Antibody variants against a Clostridium perfringens SET and RING associated domain

Our target comes from a PvuRts1 I-like SET and RING associated domain-containing protein of Clostridium perfringens: MGNSVKYGIKRNCGDIDSNIRFKYIYEVCNSFGKNYKGFQRGYCNLPFEEEYALWFPKFYENSIWKNELRDNKKFIFEKFIGDLSKSLEMLEDNIAKHRAKRVVFTKKNGMYEFIGIYEIQPEMSRKEGCSVYKRINETIEKIND

Our starting binder is an antibody Fv: VH: QVQLQESGPGLVKPSETLSLTCTVSGFSLSGYFLHWVRQAPGKGLEWLGVISYEGKTLYNTPFTSRLTISVDTSKNQFSLKLSSVTAADTAVYYCARTYGTYIDHWGQGTLVTVSS VL: EIVLTQSPDFQSVTPKEKVTITCRASQSVTDDLHWYQQKPDQSPKLLIKHATFLASGIPSRFSGSGSGTDFTLTINSLEAEDAATYYCQQSDSSEFTFGQGTKLEIK

Structure prediction before any mutation:
Amino acid sequence: MGNSVKYGIKRNCGDIDSNIRFKYIYEVCNSFGKNYKGFQRGYCNLPFEEEYALWFPKFYENSIWKNELRDNKKFIFEKFIGDLSKSLEMLEDNIAKHRAKRVVFTKKNGMYEFIGIYEIQPEMSRKEGCSVYKRINETIEKIND
Amino acid sequence: QVQLQESGPGLVKPSETLSLTCTVSGFSLSGYFLHWVRQAPGKGLEWLGVISYEGKTLYNTPFTSRLTISVDTSKNQFSLKLSSVTAADTAVYYCARTYGTYIDHWGQGTLVTVSS
Amino acid sequence: EIVLTQSPDFQSVTPKEKVTITCRASQSVTDDLHWYQQKPDQSPKLLIKHATFLASGIPSRFSGSGSGTDFTLTINSLEAEDAATYYCQQSDSSEFTFGQGTKLEIK
Repeated sequence: MGNSVKYGIKRNCGDIDSNIRFKYIYEVCNSFGKNYKGFQRGYCNLPFEEEYALWFPKFYENSIWKNELRDNKKFIFEKFIGDLSKSLEMLEDNIAKHRAKRVVFTKKNGMYEFIGIYEIQPEMSRKEGCSVYKRINETIEKIND
Repeated sequence: QVQLQESGPGLVKPSETLSLTCTVSGFSLSGYFLHWVRQAPGKGLEWLGVISYEGKTLYNTPFTSRLTISVDTSKNQFSLKLSSVTAADTAVYYCARTYGTYIDHWGQGTLVTVSS
Repeated sequence: EIVLTQSPDFQSVTPKEKVTITCRASQSVTDDLHWYQQKPDQSPKLLIKHATFLASGIPSRFSGSGSGTDFTLTINSLEAEDAATYYCQQSDSSEFTFGQGTKLEIK
């Protein structure tokens, strides 16, 4: 069988996809074509999908981050609050062509679950003083079925 | 305001353990990754490993048997231990910070010479 | 391991010239390729992040291009203070790697 199961922007969320769960970030990344051995940061670029990256936000406020899901998961607000000068740099980095679209998985009940594809909103982000992402797609497709 | 400063002995004998500390200030450890990078005299940069603020580590493959990186969040300190050193471990050692992908701040570096 | 190979290893350059340094990755690193400048006896300094984005405070004569495996750092009108060693670095793998460096000297 020449098929290898991969996931990407076209990933099918069929019968398995409605319950797709991964224990570790690197497993999500590897299902999208990476080859990580373990430990992975909370962000990785998708291969061959130049506009997209995988993102694994935590939705808590701590001394450094205030991340929120708003409007029934239509929006993600991400604010770095630990260092004011870095916060401005990070906002402009997120607005620029640094993979403007995010395939988002978040940890729920010990597992990472897909919650949507989000896109940075430059004008809203500058007005809010933090990165604002709007959900543009609720599905992904399985590749090489 | 962001500062990373390496400290530790500048001379280490062969077969002993090289031990360095990186003290950070001007930012909270949470949300960042701390790296150790070294540079042998006249040579290029060599990545050694990384630690998350939660204490998870990843080491460059050749160093996995000799390298330990740790964090003490109460002191804003990161540590490097490299065991069984030889003259080939003589280098300037840098600590460095990433939020995710690129290094946005480097320490000043500290030279460690391995010599009998 | 992702190997980054820079070219040239060394270049003697005249002020005001356009200088091009290349970095080739042994496999695709997407746009997770960054450039650093290191002047003698100094720590490295970030120049270009994510292949094409100029870091804060870096003069506009510096630019980066490329994606995948082939990357270029360009200095459009070299100034004397640009004499330094330049390194590319990839962050696509969990294990970071650096190119071997390119040293620029003023003629």

The site includes a target loop running from K34 to R41, a hydrophobic patch around W65, F80 and M90, and a helix bearing E89 and D93. Numbering is sequential along each chain, and antibody residues always carry a heavy-chain or light-chain label. Nothing here is measured; every structure and outcome is a prediction.

We begin with heavy-chain E54L, replacing a glutamate that forms a salt bridge with target K58. Predicted binding after this substitution is reduced. The variant cannot be placed reliably, but leucine has no charge to offer the lysine, which may explain the loss.

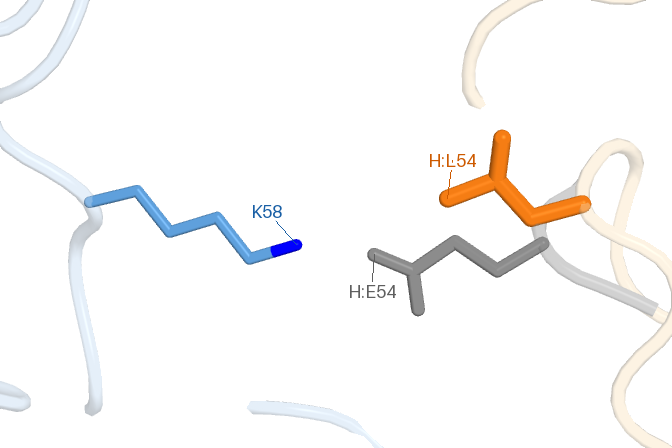
Heavy-chain E54L beside target K58, with the old side chain gray, the new one orange and the target blue. Throughout, dashed lines are the polar contacts of just the one model drawn; the text follows the consensus of the predictions, so the two can differ.

Trial 2 combines heavy-chain S52V with light-chain K49F. The serine only grazes target F39, while the framework lysine pairs with E89 and D93. With both substitutions, the modelled complex seems far more loosely bound. Its geometry is uncertain. Putting an uncharged ring against two acids is a plausible cause, though the valine may contribute.

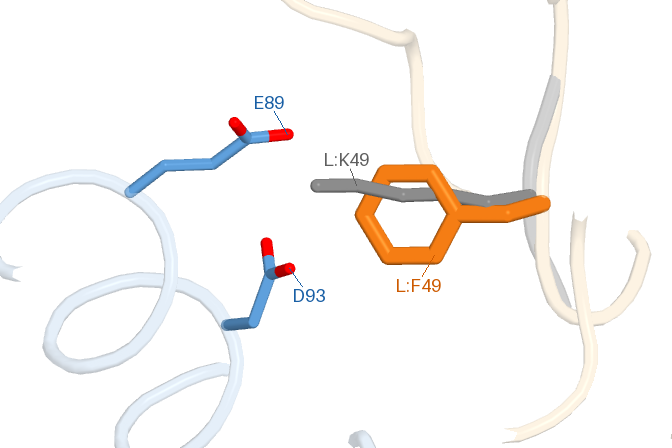
Light-chain K49F, overlaid on the earlier pose, with target E89 and D93.

Trial 3 is heavy-chain S28T, at a serine resting against target I64. The prediction flags little change in affinity. Threonine touches the same isoleucine, so its extra methyl apparently adds little. We keep the serine.

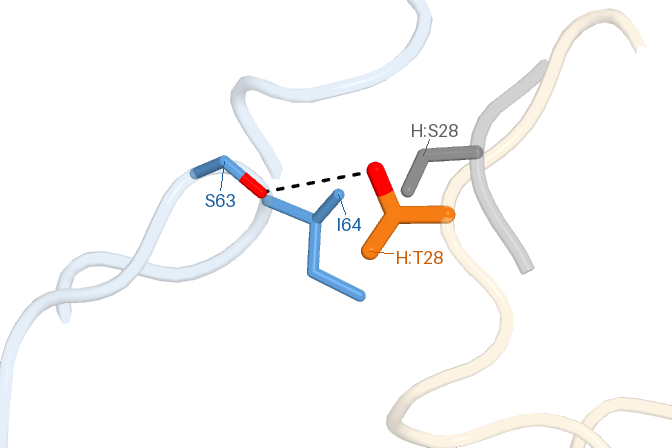
Heavy-chain S28T with target S63 and I64.

Trial 4 pairs heavy-chain E54F, at the partner of K58, with light-chain T30E, at a threonine that lies against target N45 and hydrogen-bonds to it. Predicted binding is sharply reduced. No dependable structure emerges, but two separate polar contacts may be lost together.

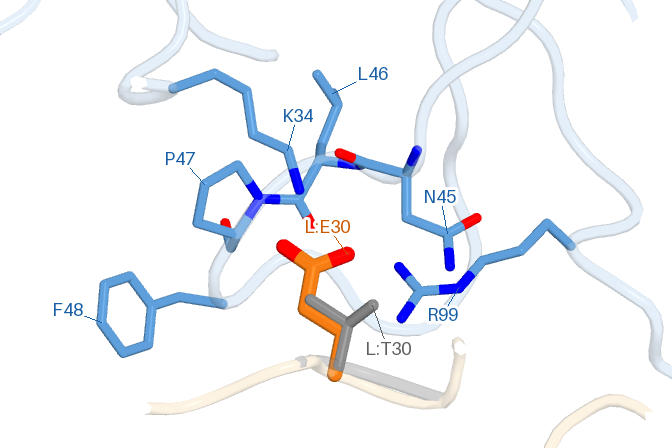
Light-chain T30E, overlaid on the earlier pose, near target K34, N45 and R99.

Trial 5 is heavy-chain L58R/G100A. The leucine contacts target F39, and the glycine backbone hydrogen-bonds to R41. The modelled complex seems much more loosely bound, with its contacts unresolved. Arginine may suit the aromatic neighbor poorly, or alanine may crowd a tight spot in CDR-H3.

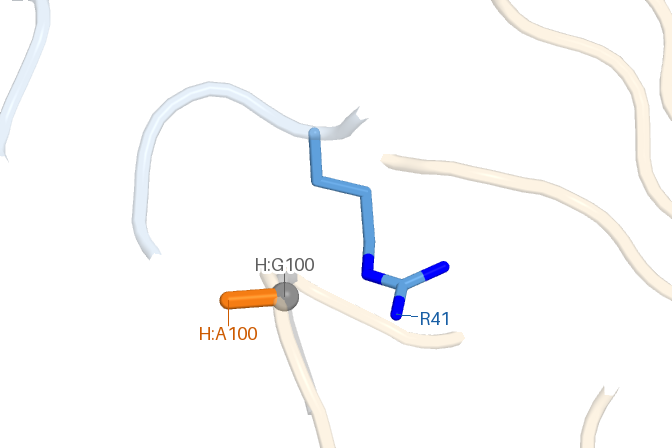
Heavy-chain G100A, overlaid on the earlier pose, with target R41.

Trial 6 takes light-chain T30E alone, again changing a partner of N45. The prediction flags an affinity loss. We have no trustworthy pose, but glutamate may be too long to preserve threonine's contact. The drop is smaller than in trial 4, suggesting that heavy-chain E54F also does harm there.

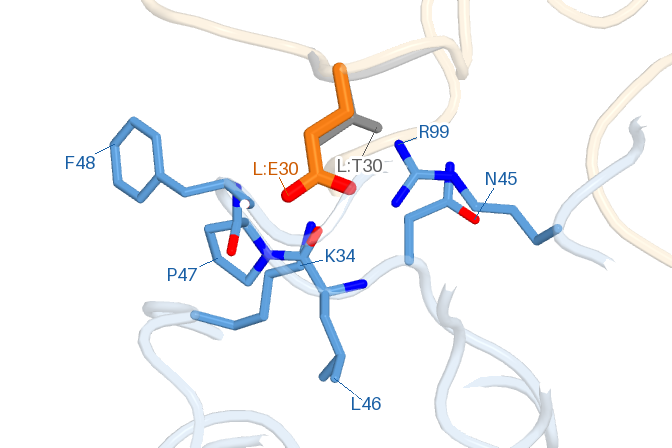
Light-chain T30E, superimposed on the earlier pose, near target N45, P47 and R99.

Trial 7 is heavy-chain G31N/L58S, where the glycine brushes target W65 and the leucine meets F39. Computed binding is reduced, and the new contacts are unclear. Serine probably covers the ring less well than leucine, although we cannot separate that from the asparagine's effect.

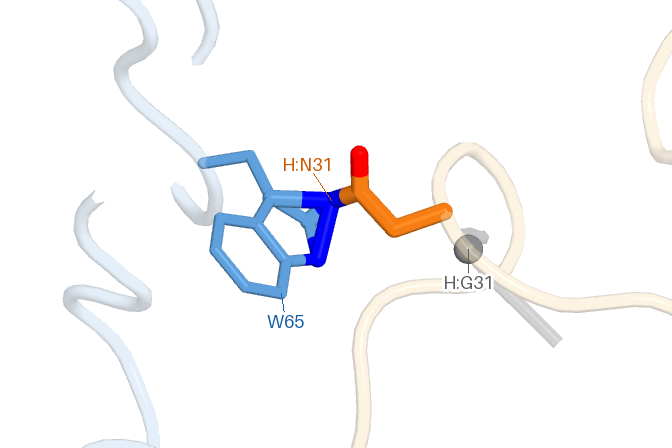
Heavy-chain G31N with target W65.

Trial 8 is heavy-chain L58F/Y99Q. Along with that leucine beside F39, it replaces a tyrosine that lies against W65 and M90 and hydrogen-bonds to E78. The predicted complex seems more loosely bound. Its arrangement is unsettled, but polar glutamine may be a poor match for the hydrophobic patch, and phenylalanine may fit awkwardly.

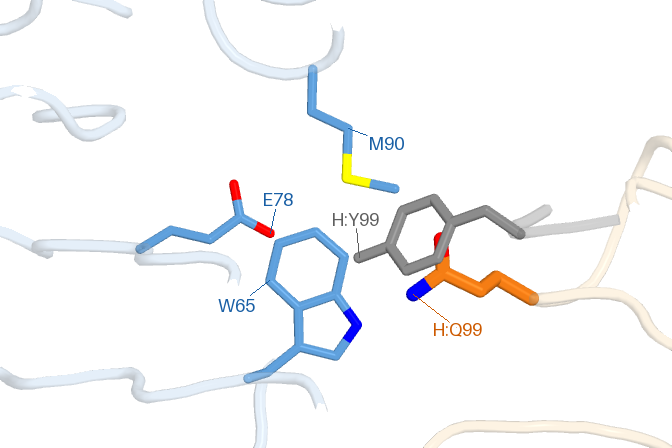
Heavy-chain Y99Q with target W65, E78 and M90.

Trial 9 joins heavy-chain E54D, at the bridge to K58, with light-chain D32F, at another hydrogen bond to N45. The prediction flags lower affinity and leaves the pose in doubt. Aspartate keeps the charge but may lack the reach, while phenylalanine's side chain cannot supply the hydrogen bond.

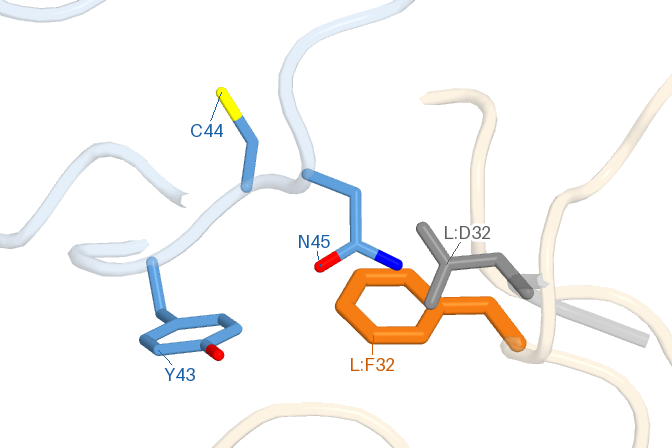
Light-chain D32F with target Y43, C44 and N45.

Trial 10, still working from the starting design, is light-chain S94E. This CDR-L3 serine touches target Y36 and hydrogen-bonds to Q40 and the F39 backbone. Predicted binding is greatly improved, making this the best design so far. Glutamate lies against Y36, K37 and F39, and hydrogen-bonds to the backbone of K37, G38 and F39. The loop's amide groups probably cradle the carboxylate, outweighing a hydrogen bond lost between heavy-chain Y102 and target D93.

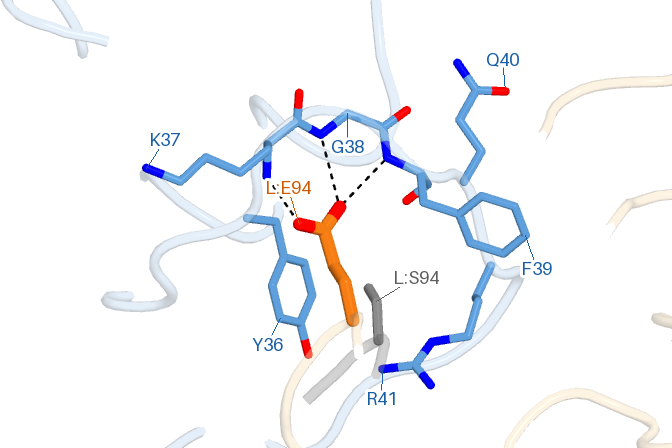
Light-chain S94E with the target loop from Y36 to R41.

From that design, trial 11 makes light-chain S93W/E94Y. The serine backbone bonds to target R41, and the glutamate holds the loop we just saw. The modelled complex seems far more loosely bound, so we keep neither substitution. Without a reliable structure, we can only infer that tyrosine cannot replace the carboxylate, and that two large rings may crowd the loop.

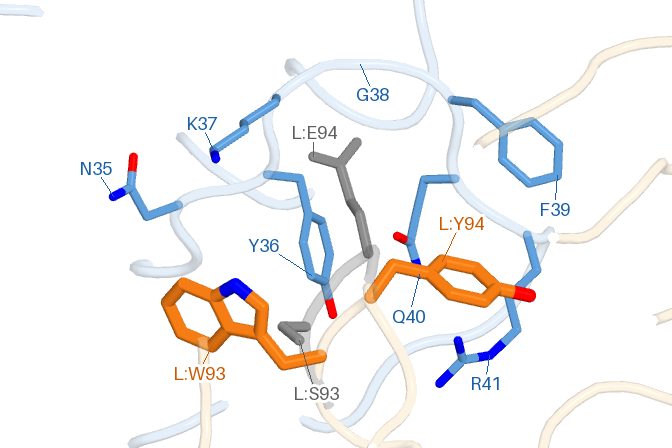
Light-chain S93W/E94Y with target residues N35 to R41.

Trial 12 is heavy-chain T98E/T101K, replacing two CDR-H3 threonines that have no consistent contact with the target. The prediction flags an affinity gain, and both substitutions carry forward. The glutamate forms a salt bridge with target R41, while the lysine lightly brushes Y43 and nearby residues. R41 loses its hydrogen bonds to the backbones of heavy-chain G100 and light-chain S91 and S93, but gains one to the light-chain E94 backbone. The charge pair is a likely benefit, though neither substitution is tested alone.

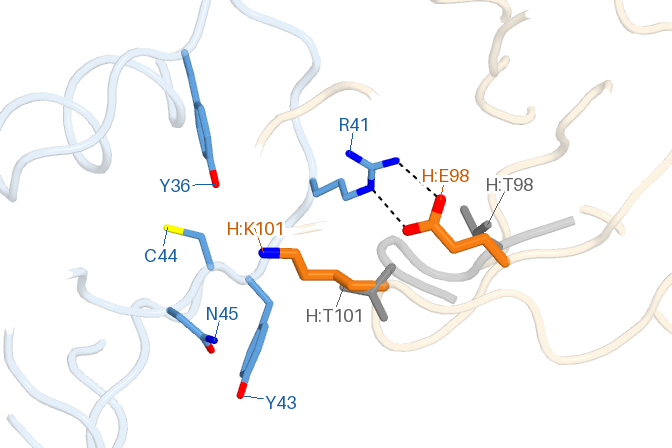
Heavy-chain T98E/T101K with target Y36, R41, Y43, C44 and N45.

Trial 13 combines heavy-chain Y99I with light-chain F53L. At this stage the tyrosine contacts target W65, K86 and M90, and the phenylalanine contacts A96 and H98. Predicted binding is improved, and this becomes the best design so far. Isoleucine nestles among W65, F80 and M90, and leucine rests against D93. Target I64 now meets heavy-chain Y32 instead of heavy-chain S30, while H98 loses its contacts with light-chain D31 and H50. A compact hydrophobe may suit the patch better than tyrosine or glutamine, but the leucine could share the credit.

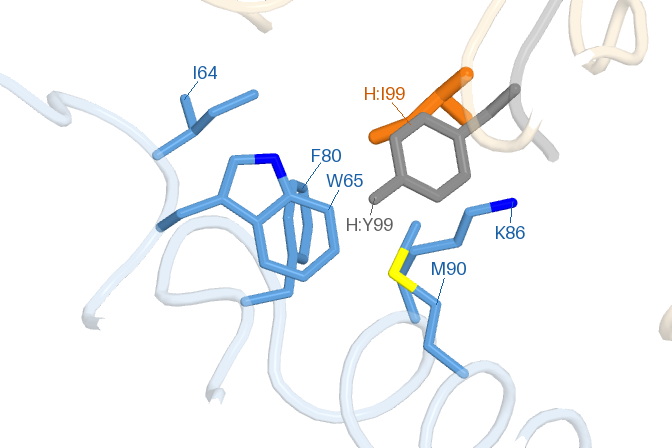
Heavy-chain Y99I with target I64, W65, F80, K86 and M90.

Trial 14 pairs heavy-chain T57V with light-chain S93K. The threonine skims target F39, and the serine now only skims Y36 and R41. The modelled complex seems about as tightly bound, and neither substitution is kept. Both replacements make the same glancing contacts, presumably too marginal to matter.

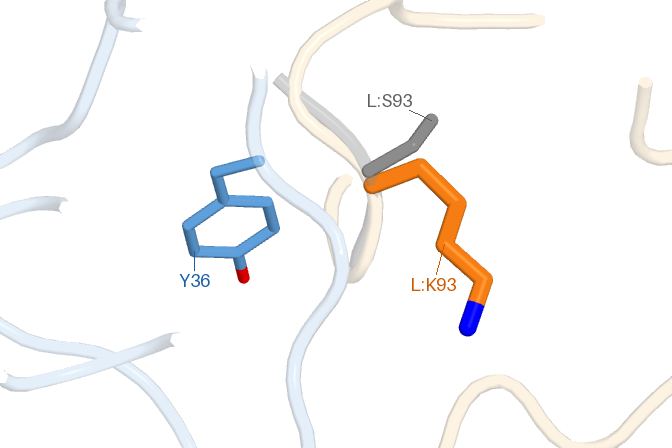
Light-chain S93K with target Y36.

The best design overall comes from trial 13 and is predicted to bind far better than the start. It carries heavy-chain T98E/Y99I/T101K and light-chain F53L/S94E: VH: QVQLQESGPGLVKPSETLSLTCTVSGFSLSGYFLHWVRQAPGKGLEWLGVISYEGKTLYNTPFTSRLTISVDTSKNQFSLKLSSVTAADTAVYYCAREIGKYIDHWGQGTLVTVSS VL: EIVLTQSPDFQSVTPKEKVTITCRASQSVTDDLHWYQQKPDQSPKLLIKHATLLASGIPSRFSGSGSGTDFTLTINSLEAEDAATYYCQQSDSEEFTFGQGTKLEIK

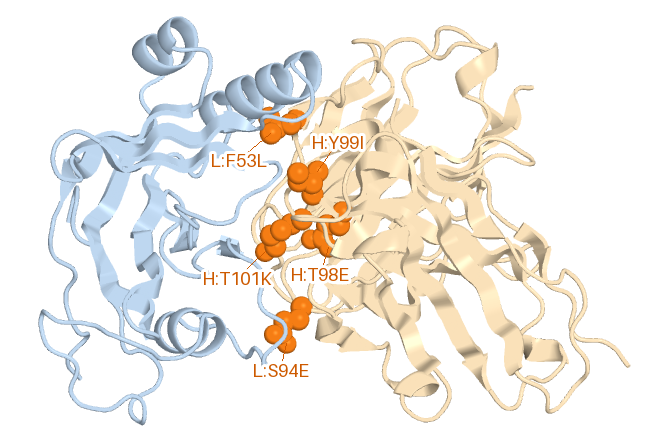
The final complex, with the target pale blue, the binder pale orange and side chains that differ from the start as orange spheres.

So what does this target want? Most clearly, the predictions favor glutamate at light-chain 94, facing the backbone of target K37 to F39. On evidence from paired substitutions, they also favor an acid at heavy-chain 98 for R41 together with lysine at heavy-chain 101 against Y43, and aliphatic side chains at heavy-chain 99, in the hydrophobic patch, and at light-chain 53.

They favor keeping heavy-chain E54 opposite K58, light-chain K49 opposite E89 and D93, short polar residues at light-chain 30 and 32 for N45, and heavy-chain L58 against F39. They argue against leucine at heavy-chain 54 and glutamate at light-chain 30 and, less directly, against large aromatics at light-chain 93 and 94 or polar replacements at the hydrophobic contacts.